Designing a nanobody against diflavin flavoprotein A 1

An arginine stands out at this site, its long, charged side chain projecting from a helix in which nearby glycines leave the backbone exposed. The target is diflavin flavoprotein A 1 from Planctomycetota, possibly a single domain of it, and the binder is a nanobody. All structures and binding outcomes here come from calculation, not measurement.

Target sequence: MSDGNGTFRDAIAAVLGRTPSGLYILVAGDGDGEQTGMLASWVQQASFDPPAVTVAVNKSRYLNDWLGKSPQVVLNLLGESQKQFLGHFGRGFEPGEAAFDGIATTQATNGLPALTDALGYLEGNVTGQVDAGDHMVYVVEITAAGHGEALSSERPWVHIRKNGFSY

Starting nanobody: QVQLQESGGGLVQAGGSLRLSCAASAAIDEFFAMGWYRQAPGKERAAAAAAVGDDYTYAADSVKGRFTISRDNAKNTVYLQMNSLKPEDTAVYYCAARYSFDYDYRYWGQGTQVTVSS

Folding the sequences together gives this model.
Amino acid sequence: MSDGNGTFRDAIAAVLGRTPSGLYILVAGDGDGEQTGMLASWVQQASFDPPAVTVAVNKSRYLNDWLGKSPQVVLNLLGESQKQFLGHFGRGFEPGEAAFDGIATTQATNGLPALTDALGYLEGNVTGQVDAGDHMVYVVEITAAGHGEALSSERPWVHIRKNGFSY
Amino acid sequence: QVQLQESGGGLVQAGGSLRLSCAASAAIDEFFAMGWYRQAPGKERAAAAAAVGDDYTYAADSVKGRFTISRDNAKNTVYLQMNSLKPEDTAVYYCAARYSFDYDYRYWGQGTQVTVSS
């Protein structure tokens, strides 16, 4: 195999890139009153009973340290019309920056902000994690949900990439 | 691999203007974010302005209203228009780019010096 490593990764990248995912805003706190939100495309249902999802977070994110201190999260499901969240949360926030300025929020039952304009949101607690290499995969048990006005009428964002080795 | 090349730095009097350019070796509309970072003497590198996704731009509080980021996709070039320059804007300015949502800027230029004299 004269270029087997390159051909191997190219083949994988093509298939992974066509594997669709949703798009969410993952909200978490540090346990000391700071809160932030980040784009998350690797959210997948994992269990009916208890209701649970997995969430993959790049190990380079400070959010991993925060989840170790405070397991509560909110996952906000984005619809096709919500490009403004892509830019706003896609810029990235340092700890202590006001991530929700200019964003309509409500307080979820667990005390974290939920985005009122999302299709819907899920509240949960991290109950386990698996080291997947460059990402930590968290198991999140879902404890409550809120419905957005367009939950049943607007298509969720479907994220597809050219290359599965990037988001 | 992607190469970024800054130009347009130099010496300017306080109150003046400069436009920095960053030419990319790849199509810039394929980056999720491109931005300008600056490092003043003795300080850490910090974001000045960024373009994120299709139409979102961000500027640090210290430069809001004075610095504007823009793109020219046909030339694969990102610009930073810097107006009403102050001595505290003196720094090396770096162009940076990233694909997708990983939040780590993986491509960096070598930097261009901006010096604002009082």

That arginine is target Arg91. In the starting model, the binder's CDR2 loop lies along its helix, while Phe32 of CDR1 touches target Leu39, Leu86 and Gly90. CDR3 reaches across to target Arg61 and Tyr167. Each step edits the running best, which at first is the starting nanobody.

1. Problem: What does Phe101Tyr, which adds a hydroxyl to a CDR3 ring, do to the design? Solution: Predicted binding is weaker, so Phe101 stays. The phenylalanine sits among target Leu23, Leu39, Leu86, His159 and Tyr167. Tyrosine keeps the Leu39 contact and hydrogen-bonds to target Ser41, His159 and, through its backbone, Arg61, but the pose shifts and it leaves the other leucines and Tyr167. The new bonds apparently do not repay the lost nonpolar contact.

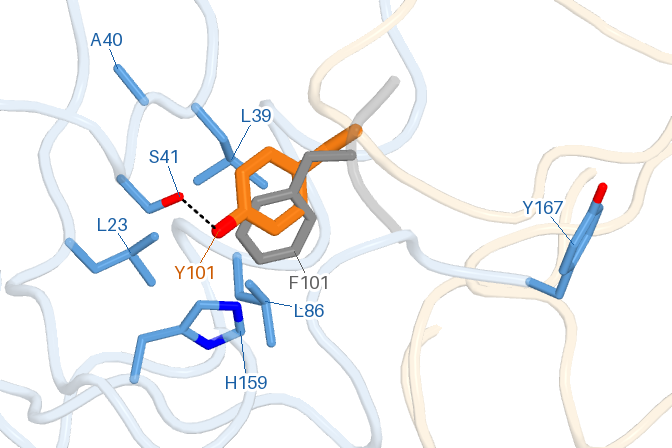
Phe101Tyr, with the old side chain in gray, the new one in orange, and target Leu23, Leu39, Ser41, Leu86, His159 and Tyr167 in blue. Here and below, any dashes link polar atoms that lie close in one sampled model; the text follows the consensus of the predictions, so the two can differ.

2. Problem: How does the larger CDR1 ring of Phe32Trp fare? Solution: It comes out ahead in the prediction and becomes the running best. Tryptophan stays against target Leu39 and Gly90, leaves Leu86, and donates a hydrogen bond to the Gly90 backbone, which phenylalanine cannot do. That bond is a plausible source of the gain, although the pose also shifts: binder Tyr56 moves onto target Lys83, Leu86 and Trp157, and binder Glu30 loses its salt bridge with target Lys162.

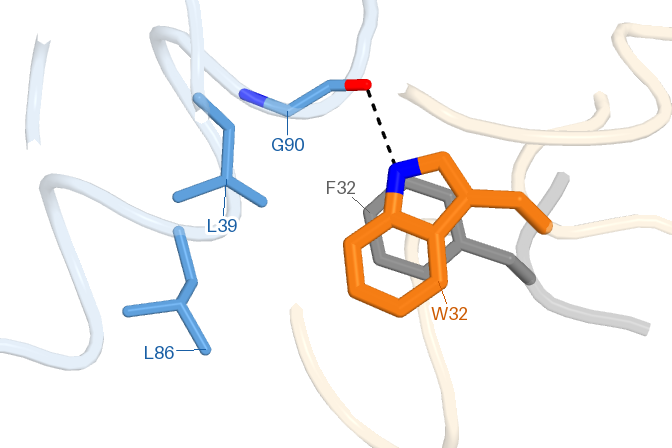
Phe32Trp beside target Leu39, Leu86 and Gly90.

3. Problem: Asp102Asn removes a CDR3 charge while keeping the shape. What follows? Solution: The predicted effect is negative. In the running best, the aspartate touches target Asn58 and Tyr167 and hydrogen-bonds to His135 and Tyr167. Asparagine still touches Tyr167 but bonds to target Ser41 instead. Replacing an acceptor oxygen with a donor group probably suits the original partners less well.

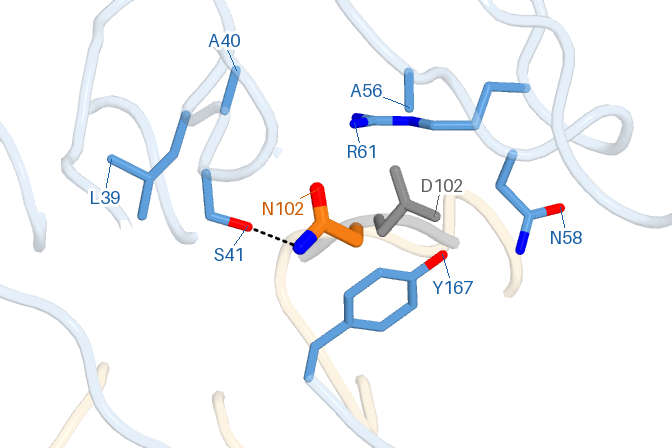
Asp102Asn with target Ser41, Asn58, Arg61 and Tyr167.

4. Problem: What happens when Tyr103Glu replaces a CDR3 ring with an acid? Solution: The calculation disfavors it. Although well engaged in the starting model, the tyrosine now only grazes target Asn58, Ser60 and Arg61, as does glutamate. These contacts do not explain the result. The cost may be indirect, since binder Arg106 loses a hydrogen bond to the backbone of target Arg91.

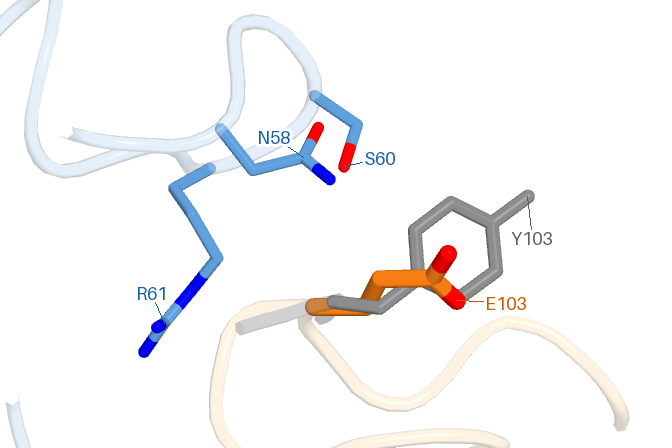
Tyr103Glu near target Asn58, Ser60 and Arg61.

5. Problem: How does the CDR3 pair Asp102Asn/Asp104Glu compare with the running best? Solution: It comes out behind in the prediction. Binder Asn102 again switches its hydrogen bonding to target Ser41. The longer acid at 104 keeps the aspartate's salt bridge with target Arg61 and its bond to the Tyr62 backbone, but no longer rests against Tyr62. Since Asp102Asn is unfavorable alone, the part played by Asp104Glu is unclear.

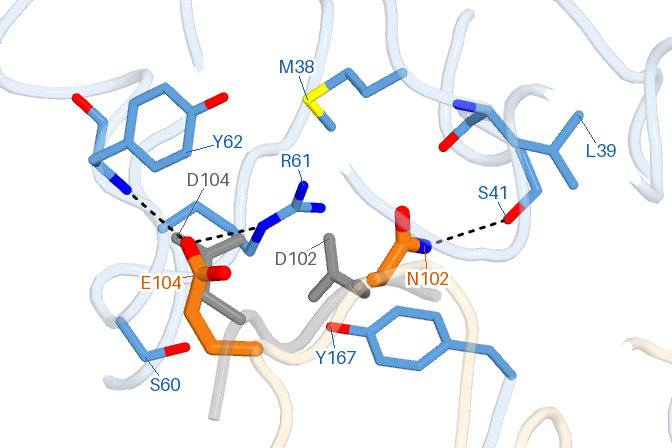
Asp102Asn/Asp104Glu with target Ser41, Ser60, Arg61, Tyr62 and Tyr167.

6. Problem: Ser100His puts a ring in place of a small CDR3 side chain. What is the effect? Solution: Predicted binding is much weaker. Both residues touch target Tyr167. Elsewhere, binder Phe101 loses contact with target Ser41, and binder Arg98 gains contact with target Arg91. Histidine may crowd the loop, but these modest changes do not account for so large a drop.

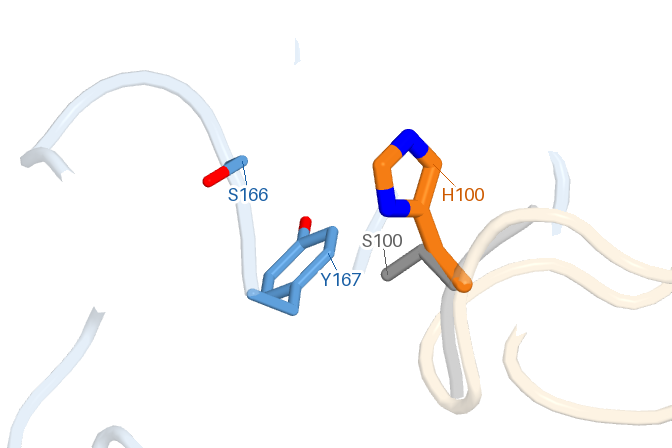
Ser100His beside target Ser166 and Tyr167.

7. Problem: Does a positive charge in CDR3, from Tyr103Arg, help or hurt? Solution: The edit is computed to be unfavorable. Like tyrosine, arginine merely brushes target Asn58, Ser60 and Arg61, but neighboring binder Asp102 loses its hold on target Asn58 and His135. With either charge disfavored at 103, the tyrosine may serve to support the loop's shape.

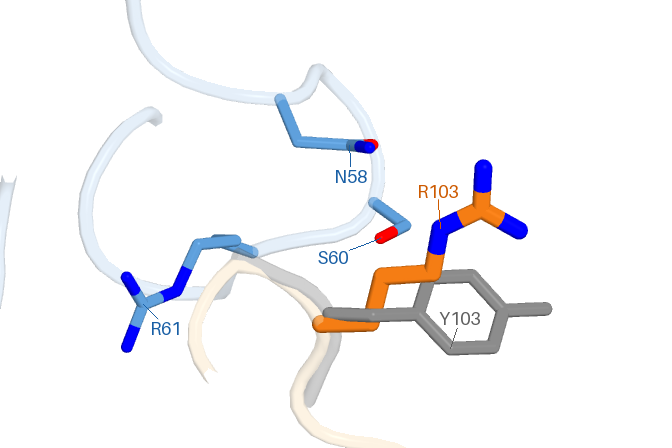
Tyr103Arg near target Asn58, Ser60 and Arg61.

8. Problem: What comes of Phe101Leu, which trades a CDR3 ring for a branched chain? Solution: Predicted binding is much stronger, and this becomes the running best. Phenylalanine lies against target Leu39, Ala40, Ser41 and Tyr167, whereas leucine keeps just Tyr167, along with the bond from its own backbone to target Arg61. Meanwhile, the backbone of binder Asp102 gains a hydrogen bond to target Ser60, and binder Tyr105 meets target Glu94. A smaller, nonaromatic residue may let the whole loop settle better, which also fits the result for tyrosine in step 1.

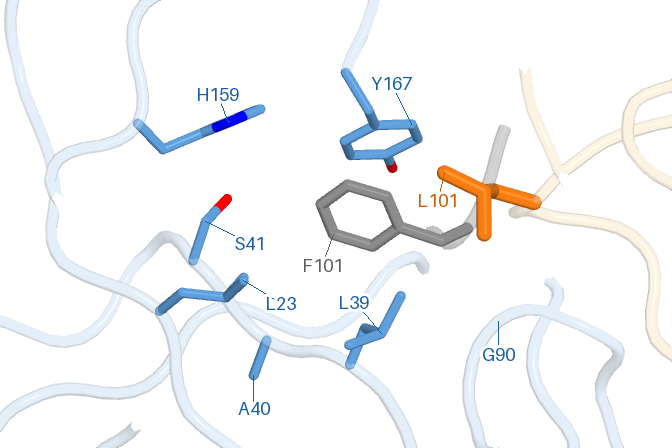
Phe101Leu with target Leu39, Ala40, Ser41 and Tyr167.

9. Problem: Tyr58Asp/Leu101Gln adds an acid to CDR2 and an amide to CDR3. How does the pair do? Solution: It is favored by the calculation, and both edits join the running best. Binder Tyr58 leans on target His88 and Arg91. Aspartate instead forms a salt bridge with Arg91, hydrogen-bonds to His88 and touches Gly87, while glutamine at 101 repeats leucine's contacts. The charge pairing is a likely explanation, but neither edit is tested alone, so neither can take the credit.

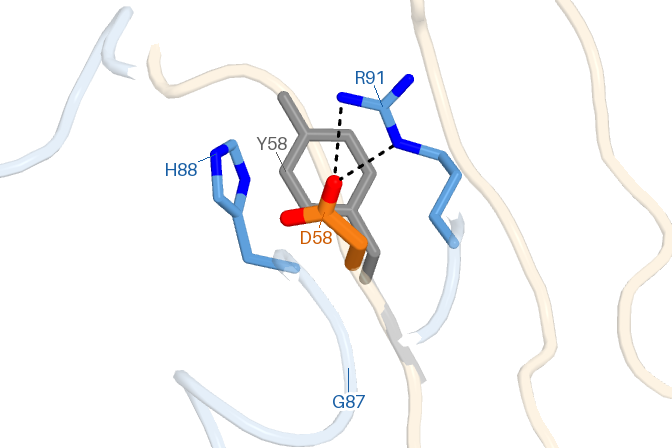
Tyr58Asp with target Gly87, His88 and Arg91.

10. Problem: What does the charge reversal Arg106Glu do near the end of CDR3? Solution: The predicted effect is strongly negative. Although close to the like charge of target Arg91, the binder's arginine forms salt bridges with target Glu94 and Glu97 and hydrogen-bonds to the Gly92 backbone. The variant cannot be placed reliably on the target. Glutamate would presumably be repelled by the acidic loop that arginine complements.

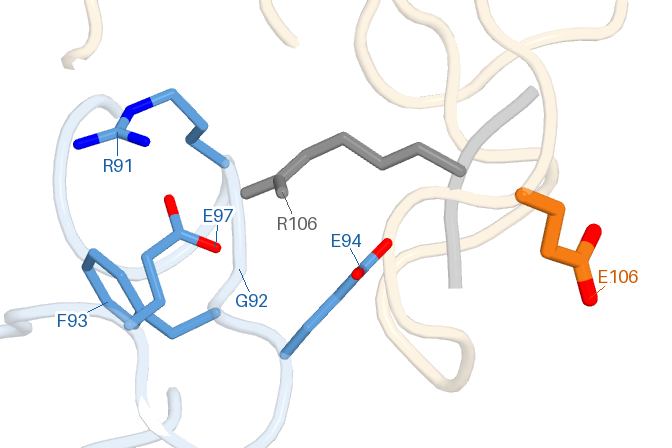
Arg106Glu, laid onto the earlier design's pose, with target Arg91, Gly92, Glu94 and Glu97.

11. Problem: How does Tyr105Lys, one position earlier in CDR3, fare? Solution: It falls far behind in the prediction. Tyrosine rests on target Glu94 and Pro95, while lysine finds no lasting partner, and the backbone of binder Arg106 loses its bond to Glu94. Aromatic rings often stack well against proline, so this spot seems to need a flat surface more than a positive charge.

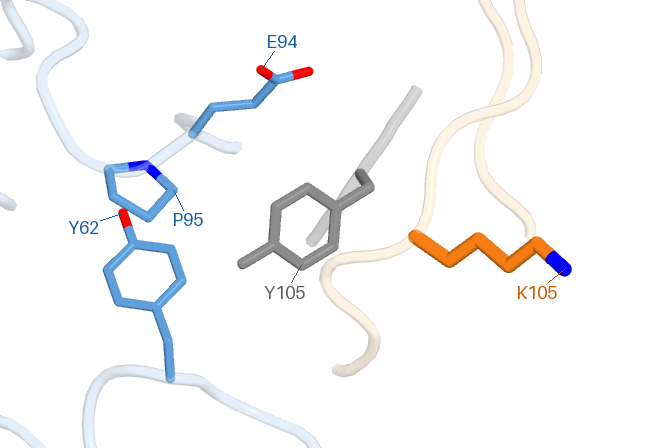
Tyr105Lys with target Tyr62, Glu94 and Pro95.

12. Problem: Arg98Thr shortens and neutralizes a side chain near the start of CDR3. What results? Solution: The calculation strongly disfavors it. The arginine hydrogen-bonds to the backbone of target Gly90, despite lying near the positive charge of target Arg61. With threonine, the modelled complex has no dependable arrangement. Reaching that backbone probably matters more than relieving the repulsion.

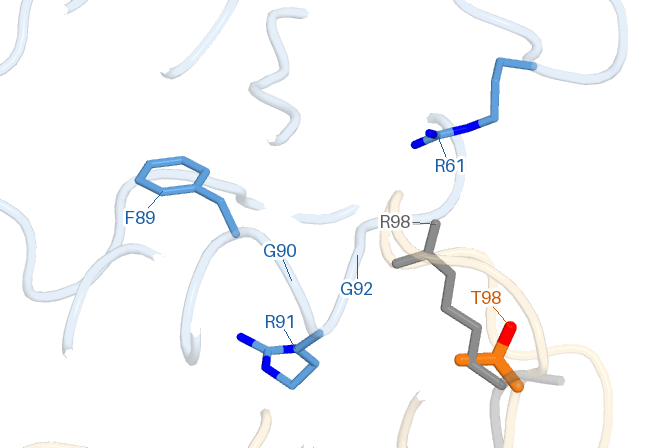
Arg98Thr, superimposed on the earlier design's pose, with target Arg61, Gly90 and Arg91.

13. Problem: What is the effect of placing a proline in CDR3 with Arg106Pro? Solution: Predicted binding is far weaker. The binder's position again becomes uncertain. Proline cannot replace the salt bridges with target Glu94 and Glu97, has no backbone NH to donate, and may bend the loop. Together with step 10, this suggests that the arginine's own interactions matter.

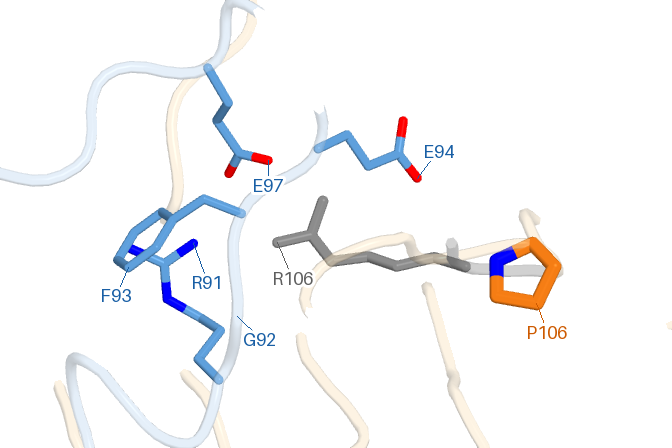
Arg106Pro, laid onto the earlier design's pose, with target Gly92, Phe93, Glu94 and Glu97.

14. Problem: Asp104Arg/Tyr105Lys makes adjacent CDR3 residues positive. How does the design respond? Solution: The pair is computed to be highly unfavorable. Binder Asp104 pairs with target Arg61 and bonds to the Tyr62 backbone, whereas arginine gives up both and turns to the backbone of target Ser60. Lysine again loses the contact with target Glu94 and Pro95. Repulsion from Arg61 is plausible, but Tyr105Lys alone causes a large drop, so the cost of Asp104Arg is unknown.

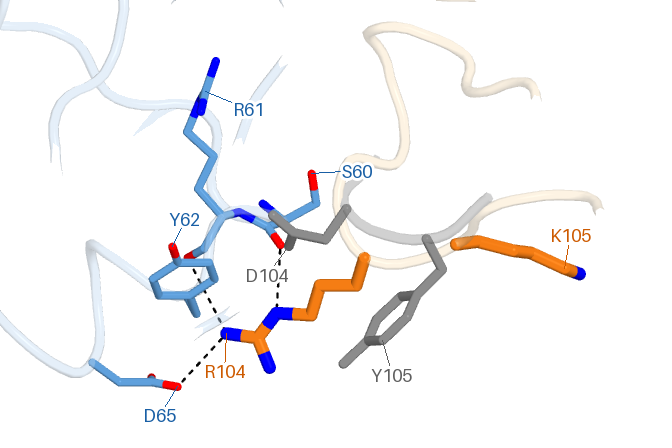
Asp104Arg/Tyr105Lys, with the old binder laid onto the new pose, beside target Ser60, Arg61, Tyr62 and Asp65.

15. Problem: What if Asp102Trp/Tyr105Leu makes CDR3 more hydrophobic? Solution: The design comes out far behind in the prediction. Tryptophan exchanges the aspartate's hydrogen bonds to target Asn58 and Ser60 for contact with Leu39, Ala40, Ser41 and Tyr167, the patch that binder Phe101 occupies before step 8. Leucine, like lysine, fails to hold target Glu94 and Pro95. Either added bulk at 102 or the missing ring at 105 could be responsible.

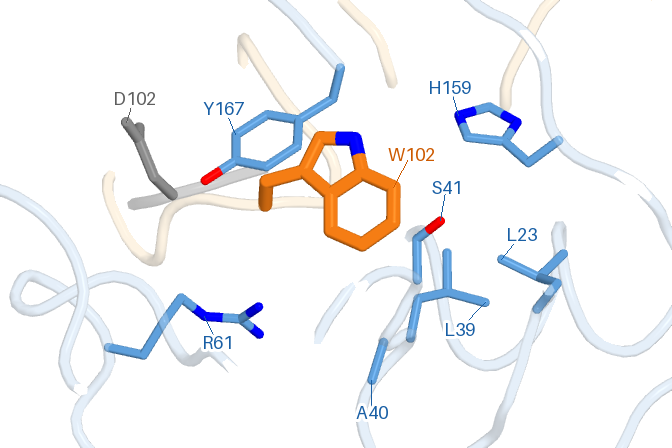
Asp102Trp with target Leu39, Ala40, Ser41 and Tyr167.

16. Problem: Asp58Lys/Tyr103Glu reverses a CDR2 charge and adds an acid to CDR3. What is the outcome? Solution: The predicted effect is large and negative, leaving the running best unchanged. No trustworthy placement of the variant emerges. Lysine would put a positive charge beside target Arg91 and His88, where aspartate makes a salt bridge and a hydrogen bond. This may add to the penalty already seen for Tyr103Glu, at a position that only skims target Arg61, though Asp58Lys is not tested alone.

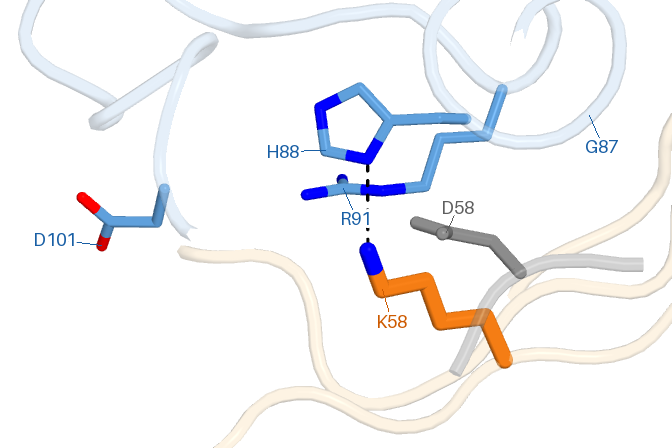
Asp58Lys with target Gly87, His88, Arg91 and Asp101.

The best design overall comes from step 9 and differs from the start by Phe32Trp/Tyr58Asp/Phe101Gln. Its predicted binding is much stronger than the starting nanobody's, and its interface is modelled with confidence.

Final nanobody: QVQLQESGGGLVQAGGSLRLSCAASAAIDEFWAMGWYRQAPGKERAAAAAAVGDDYTDAADSVKGRFTISRDNAKNTVYLQMNSLKPEDTAVYYCAARYSQDYDYRYWGQGTQVTVSS

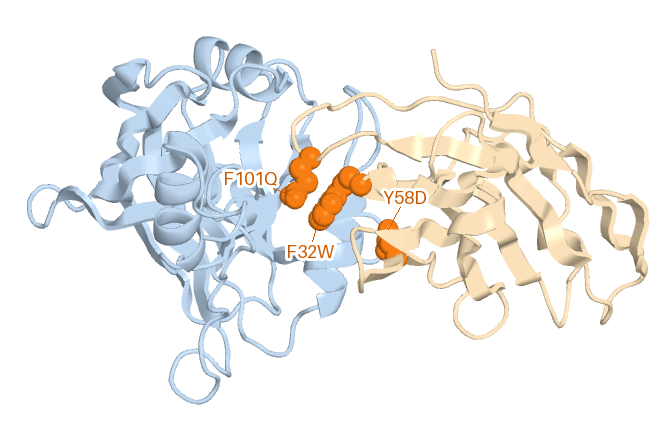
The whole final complex, with the target in pale blue, the binder in pale orange, and side chains that differ from the start as orange spheres.

Along the target's helix, the predictions favor hydrogen-bond donors that reach the Gly90 backbone, here binder Trp32 and Arg98. Target Arg91 is surrounded by the binder's small Ala47, Ala50 and Val52, with a hydrogen bond from Tyr37 and a salt bridge from Asp58, although that acid is favored only as part of a pair of edits.

In the binder's CDR3, they favor arginine at 106 facing target Glu94 and Glu97, an aromatic ring at 105 against target Pro95, and aspartates at 102 and 104 beside target Asn58 and Arg61, with less direct evidence for 104. Binder position 101 does better with a medium-sized, nonaromatic side chain, while 100 is best left as serine and 103 as tyrosine. The predictions argue against adding bulk at 100 or 101, removing the arginines at 98 and 106, replacing the ring at 105, and reversing a charge that already has a partner on the target.